# Side-chain replacements in a minibinder against elongation factor Tu

The surface that the binder covered on elongation factor Tu from Bacteroidota consisted of an exposed β-strand edge and its neighbouring loops. It offered backbone groups for hydrogen bonding among aromatic, aliphatic and charged side chains.

Target sequence: MNNSELILVKARLKMRTSNDGGRKTGFLSGLRPNHVFEYYDDGFLRTYIGDIQFEGQELIMPGEEKEVLVRFLDHPSIHVYLQIGRKWWIHEGARCTGEAEILEIKLPTTITKK

Starting 71-residue minibinder: MKAKKYDLKGGKSVIVFKTKDGNIGFAFYDAKEDTSWSIEVPMSEEDADRVYENPSLISEFLDLKDELKFQ

Predicted starting complex, target first:
Amino acid sequence: MNNSELILVKARLKMRTSNDGGRKTGFLSGLRPNHVFEYYDDGFLRTYIGDIQFEGQELIMPGEEKEVLVRFLDHPSIHVYLQIGRKWWIHEGARCTGEAEILEIKLPTTITKK
Amino acid sequence: MKAKKYDLKGGKSVIVFKTKDGNIGFAFYDAKEDTSWSIEVPMSEEDADRVYENPSLISEFLDLKDELKFQ
Repeated sequence: MNNSELILVKARLKMRTSNDGGRKTGFLSGLRPNHVFEYYDDGFLRTYIGDIQFEGQELIMPGEEKEVLVRFLDHPSIHVYLQIGRKWWIHEGARCTGEAEILEIKLPTTITKK
Repeated sequence: MKAKKYDLKGGKSVIVFKTKDGNIGFAFYDAKEDTSWSIEVPMSEEDADRVYENPSLISEFLDLKDELKFQ
């Protein structure tokens, strides 16, 4: 997969502190957590696919707030959420470890088939 | 609905299934803690079919490696 086939979202990411249930460790660029835009009554976490990209070799630590790029796999159902200012939640399994807010959106330049 | 159950290490299990929308689902159960959680992952029907036939392929899409330690 390359960037021309992905939805590119610049986001403000805010990781929960370890004491608030967040990660115990930092993470490197490329993490693919569960991206959750909406919680449903059926108990399922609807999880969108995307990696969190940022410059450098440093970790994003629990409790930090950073601007990142999230490269989402294009799927028809995500498009309803693609609005500047829309917030979503970061999960690792059942645990919410952070939140993010959409700052900029770049839709794919190459059509991805369903 | 198609579904397969797998035993995982540590007294855990997972049901892998295709949803009616053509997505892939995982329902995890931990017998030691008596806890469960489930996800539905929107992806192309082709990718969902591939993951259904070989669930370890989900690691190409999501970081679930700690959850999918098959026996």

The binder's fourth strand paired with the target's edge, S38 and E40 making backbone hydrogen bonds to target L45, and E40 also to target T47. Binder V41, M43 and F61 gathered around target I49, while E60 and D63 bonded to target R32. All binding outcomes here were judged from predicted structures, and neither structures nor outcomes were measured. Below, residues belong to the binder unless identified as the target's.

## Trial 1: K20D

K20D produced far weaker predicted binding. The loop lysine had made no stable contact, whereas the aspartate, in a different binding pose, formed a salt bridge with target R71 but lay near target D51. Repulsion between the carboxylates may have contributed, although the changed pose made the cause uncertain.

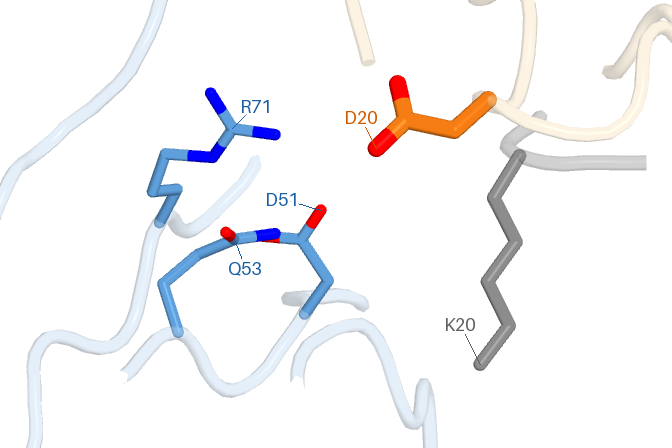
K20D near target D51, Q53 and R71, with the old binder laid onto the new pose, the old side chain gray, the new one orange and target residues blue. Dashes in these pictures mark polar contacts in a single prediction; a bond that most other predictions lack is treated as absent in the text.

## Trial 2: E40D

The E40D variant was predicted to bind far less tightly than the starting design. Glutamate 40 had paired through its backbone with target L45 and T47, but with aspartate the binder could not be placed reliably. Aspartate is shorter and less suited to β-strands, which may have undermined the pairing.

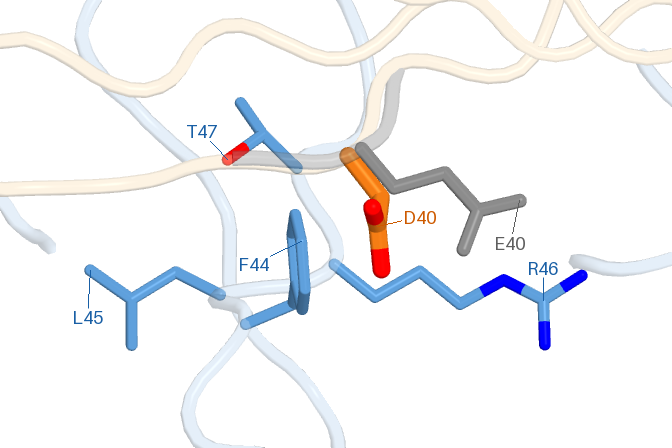
E40D laid onto the earlier pose, beside target F44, L45, R46 and T47.

## Trial 3: D21L and D63P

Under D21L and D63P, modelled binding was far worse, and no dependable pose emerged. Of these loop residues, D21 had lacked a regular partner, while D63 had bonded to the backbone of target R32. Proline has no amide hydrogen and could have disrupted that arrangement, but neither replacement was tested alone.

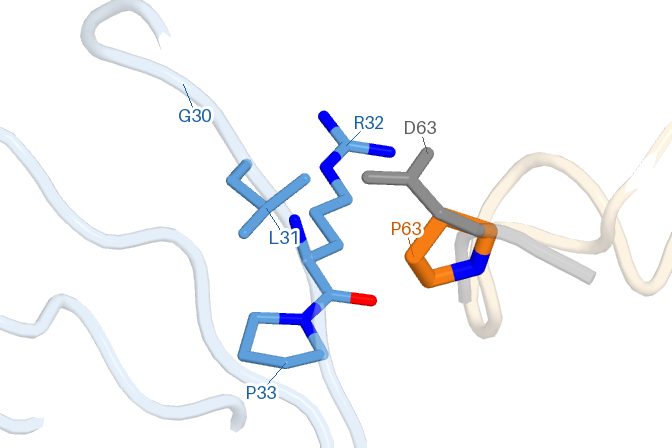
D63P laid onto the earlier pose, beside target G30, L31, R32 and P33.

## Trial 4: I15T

I15T left the binder about as potent in predicted binding, and was not kept. Neither side chain at this second-strand position engaged the target consistently. Packing between P42 and target R46 disappeared, apparently at little cost.

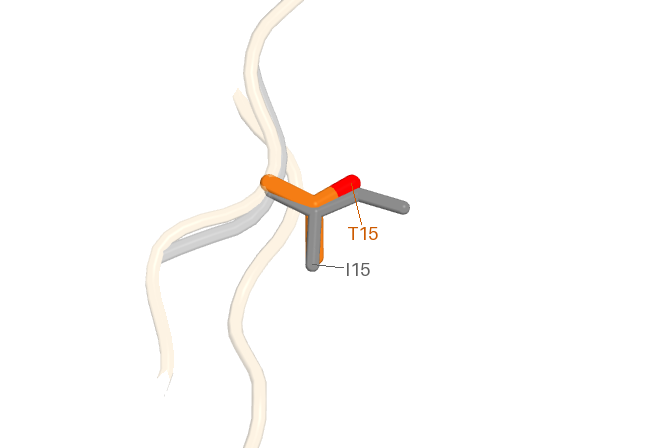
I15T, with no target residue near enough to draw.

## Trial 5: I39L and M43Q

Together, I39L and M43Q gave far weaker computed binding. Leucine preserved the fourth strand's contact with target L45, but glutamine only grazed target I49 and H75, where the loop methionine had rested against target I49. Loss of hydrophobic packing was a plausible cause, though the altered branching at position 39 could also have mattered.

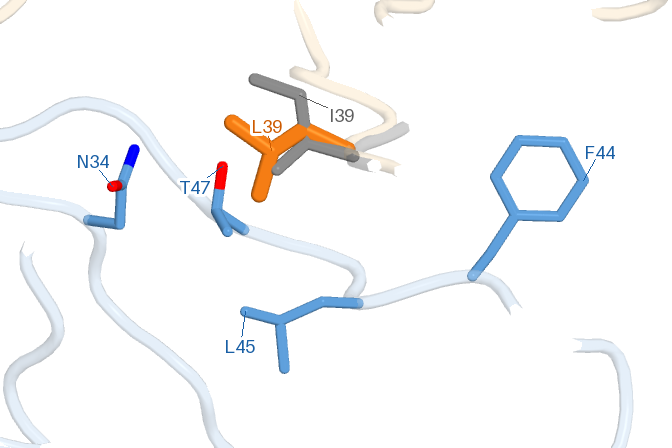
I39L among target N34, F44, L45 and T47.

## Trial 6: P42V

The modelled P42V complex was tighter than that of the starting design. Proline, just beyond the fourth strand, had lain against target R46, Y48 and H75. Valine retained the latter two contacts and added a backbone hydrogen bond to target T47, probably extending the strand pairing through the amide hydrogen that proline lacks. P42V was carried forward.

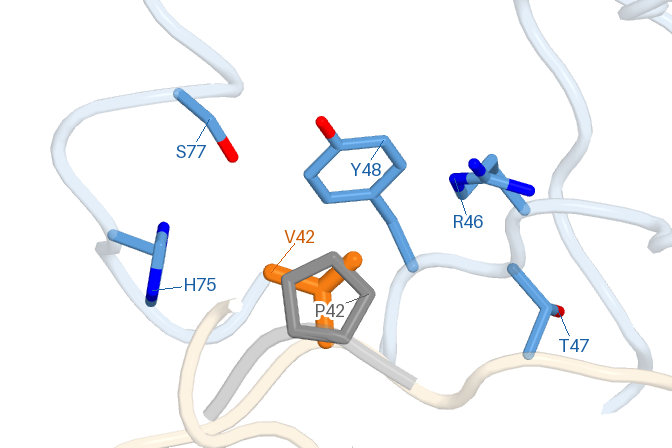
P42V beside target R46, T47, Y48 and H75.

## Trial 7: V42P and E45P

With V42P and E45P, predicted binding was worse than in the best design so far. Restoring proline 42 removed the backbone bond to target T47, a likely cause. Position 45, in the first helix, made no lasting contact in either form, although proline there might have affected the helix.

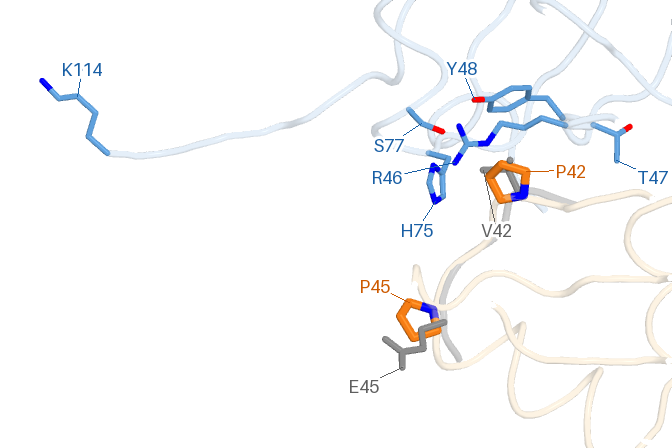
V42P and E45P with target R46, T47, Y48, H75 and K114.

## Trial 8: E67Y

E67Y rendered the binder neither clearly more nor less potent in the prediction, and was set aside. The loop glutamate had only brushed target G93, and tyrosine found no steady partner. New packing between E40 and target F44 brought no evident benefit.

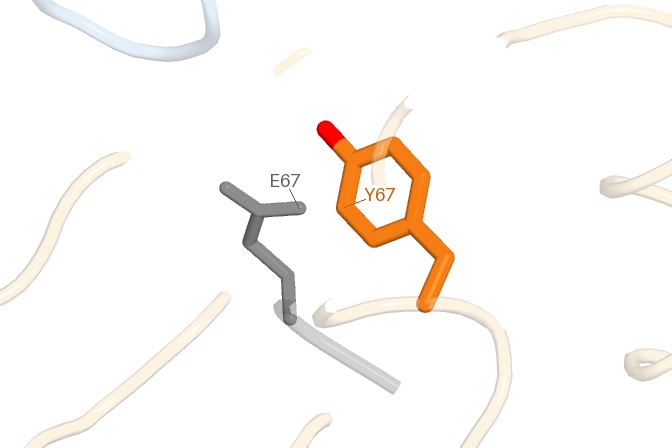
E67Y, with the old binder laid onto the new pose and no target residue close enough to show.

## Trial 9: E45D

E45D produced essentially unaltered computed binding and was not retained. It shortened a helical side chain while preserving its charge, and neither form held on to the target.

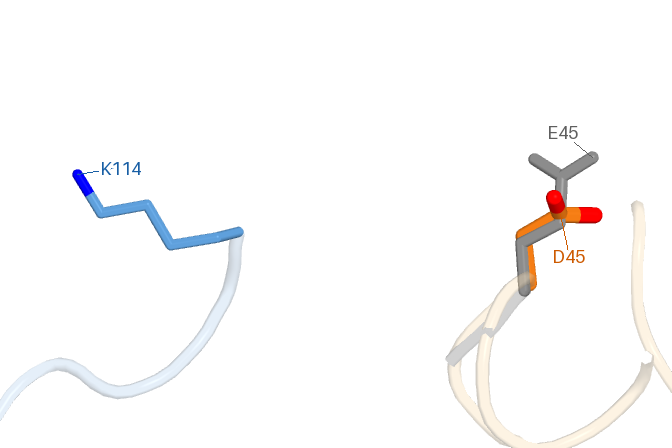
E45D with target K114.

## Trial 10: S38G and D63Q

The variant with S38G and D63Q was predicted to bind more tightly than the best design so far. Glycine gave up serine's packing against target F44 but kept the backbone bond to target L45. Nearby, W37 gained contact with target L45, and I39 with target N34.

Glutamine 63 kept the backbone pairing with target R32 and added a backbone hydrogen bond to target N34, although the aspartate's salt bridge and other contacts with that arginine were lost. The strand and loop may have settled into a better fit, but neither replacement could be credited separately. Both were carried forward.

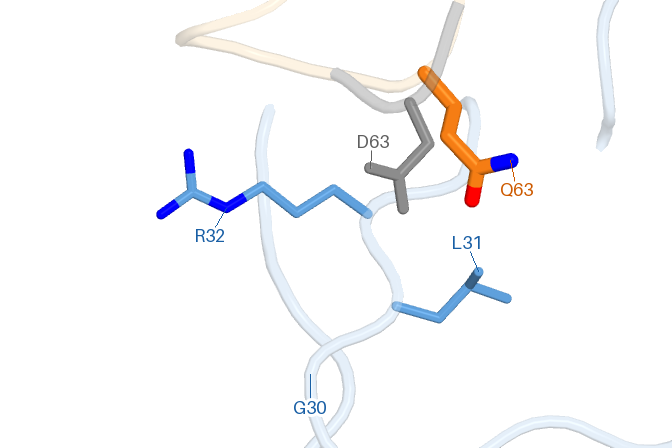
D63Q beside target G30, L31 and R32.

## Trial 11: F26L and S44D

Under F26L and S44D, expected binding was far worse. Before and after, third-strand position 26 only skimmed target F44, as loop position 44 did target H75. Elsewhere, Q63 gained contacts with target L31 and R32, while W37 parted from target L45 and I39 from target N34. The smaller leucine may have supported the binder's sheet less well, but contacts at the replaced positions did not explain so large a loss.

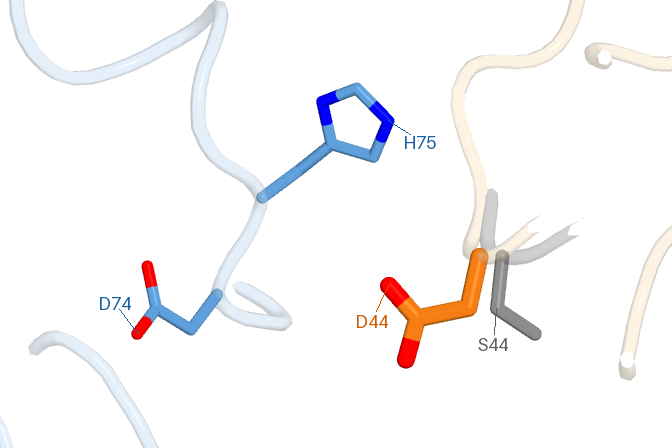
S44D near target D74 and H75.

## Trial 12: W37M and G38R

W37M and G38R made the binder less potent in modelled binding. Methionine still met target G93 and A94 but lacked tryptophan's contact with target L45. Arginine kept the strand pairing, lay against target F44 and bonded to the backbone of target D42. However, I39 lost its packing against target N34, L45 and T47, suggesting that the new contacts did not repay a poorer fit along the strand.

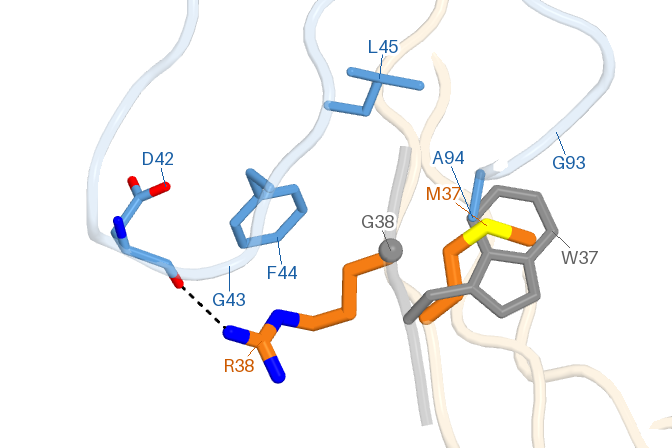
G38R and W37M with target D42, F44, L45, G93 and A94.

## Trial 13: G38N and Q63W

G38N with Q63W yielded far weaker predicted binding. Asparagine added contact with target F44, while neighbouring W37 lost target L45. Tryptophan 63 stayed paired with target R32 but exchanged the backbone bond to target N34 for packing against target E92. Either loss could have contributed.

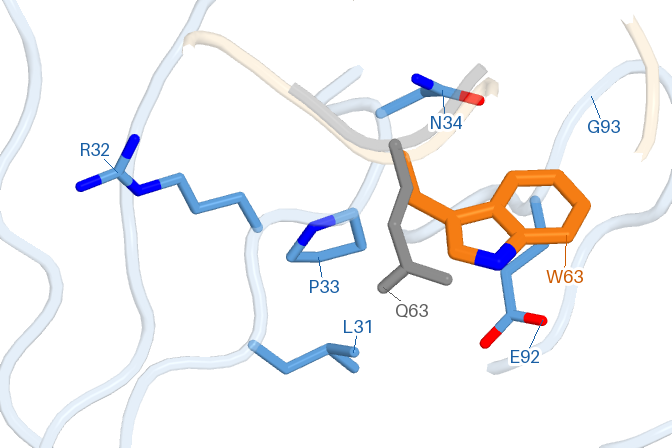
Q63W among target L31, R32, N34 and E92.

## Trial 14: Q63W

With Q63W alone, the computed complex was less tight than that of the best design so far. Contact with target E92 again took the place of the bond to target N34, but W37 kept its packing. The milder decline implied that G38N had done additional harm in the preceding pair, perhaps by crowding the strand.

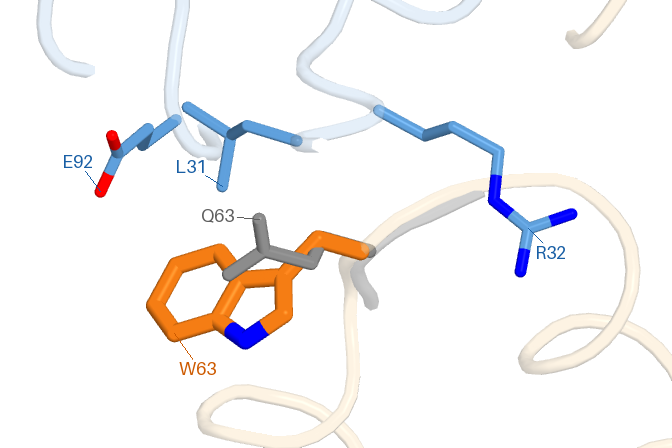
Q63W beside target L31, R32 and E92.

## Trial 15: L62T

Under L62T, predicted binding was better. The loop leucine had made only glancing contact with target R32, P33, N34, T47 and I49. Threonine formed hydrogen bonds to target N34 and to the backbone of target R32 and P33, while E40 gained packing against target F44. A small hydroxyl-bearing side chain apparently suited this polar site better than a hydrocarbon. L62T was carried forward.

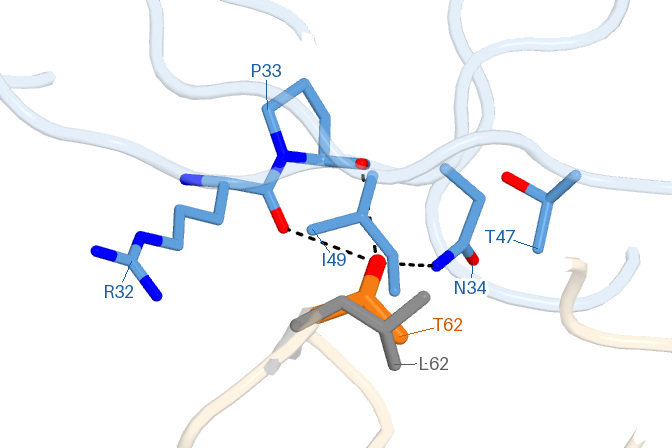
L62T among target R32, P33, N34, T47 and I49.

## Trial 16: V42P

V42P rendered the binder less potent, by prediction, than the best design so far. Proline preserved the packing against target R46, Y48 and H75 but lost the backbone bond to target T47, supporting the inference that this bond mattered. Although G38 gained a backbone bond to target G43, the salt bridge from D21 to target R46 disappeared, as did the contacts of I39 with target L45 and E40 with target F44.

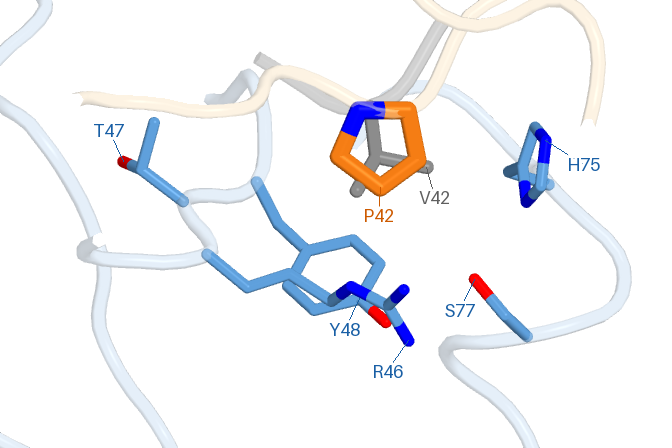
V42P beside target R46, T47, Y48 and H75.

## Trial 17: I39Y and E40D

I39Y and E40D produced weaker modelled binding. Tyrosine kept contact with target L45, reached target G93 and bonded to the backbone of target A94, but gave up target N34 and T47. W37 lost target G93 and A94, suggesting that the two aromatic residues competed for one patch. Aspartate retained the strand pairing and the salt bridge to target R46 but no longer reached target F44. The effects of the two replacements were not separated.

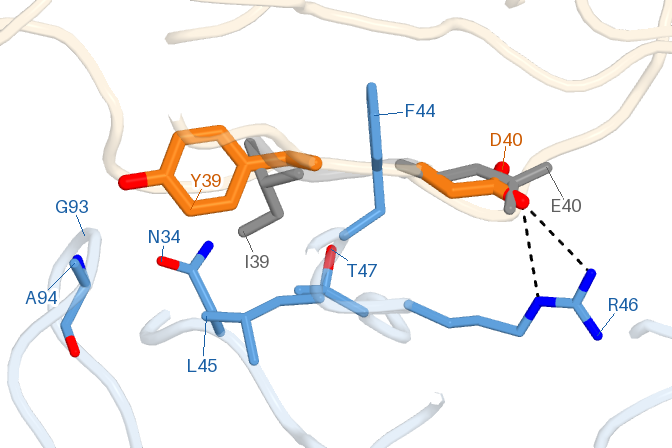
E40D and I39Y with target N34, F44, L45, R46, T47, G93 and A94.

## The design with S38G, P42V, L62T and D63Q

The best design overall came from trial 15. Its interface was modelled with confidence, and its predicted binding was far better than that of the starting design.

Final sequence: MKAKKYDLKGGKSVIVFKTKDGNIGFAFYDAKEDTSWGIEVVMSEEDADRVYENPSLISEFTQLKDELKFQ

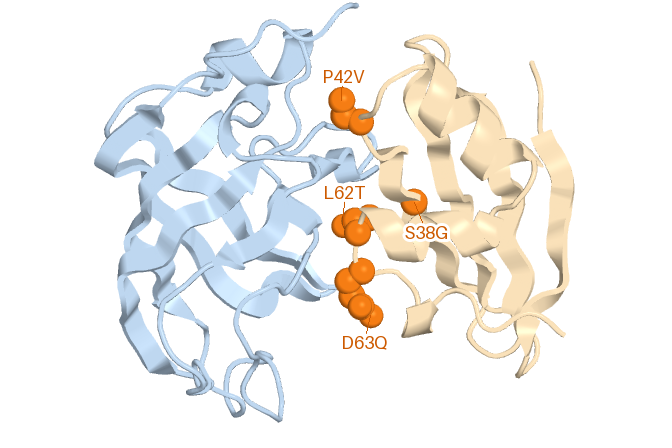
The final complex, with the target pale blue, the binder pale orange and side chains that differ from the start as orange spheres.

The predictions favored an interface carried by binder positions 37–43 and 60–63. Along the strand, they favored tryptophan at 37 against target L45, G93 and A94, glycine at 38, isoleucine at 39, and glutamate at 40, long enough to reach both target F44 and R46. Valine at 42 combined compact packing with a backbone amide for target T47, while hydrophobic V41, M43 and F61 covered target I49. In the later loop, the preferred residues were polar: threonine at 62 and glutamine at 63, bonding around target R32 and N34.

The predictions disfavored proline at 42, aspartate at 20 or 40, and tryptophan at 63. Less certainly, because the evidence came from paired replacements, they also argued against larger side chains at 38, tyrosine at 39, glutamine at 43 and proline at 63. Overall, they favored added hydrogen bonds that left the strand's hydrophobic packing largely intact.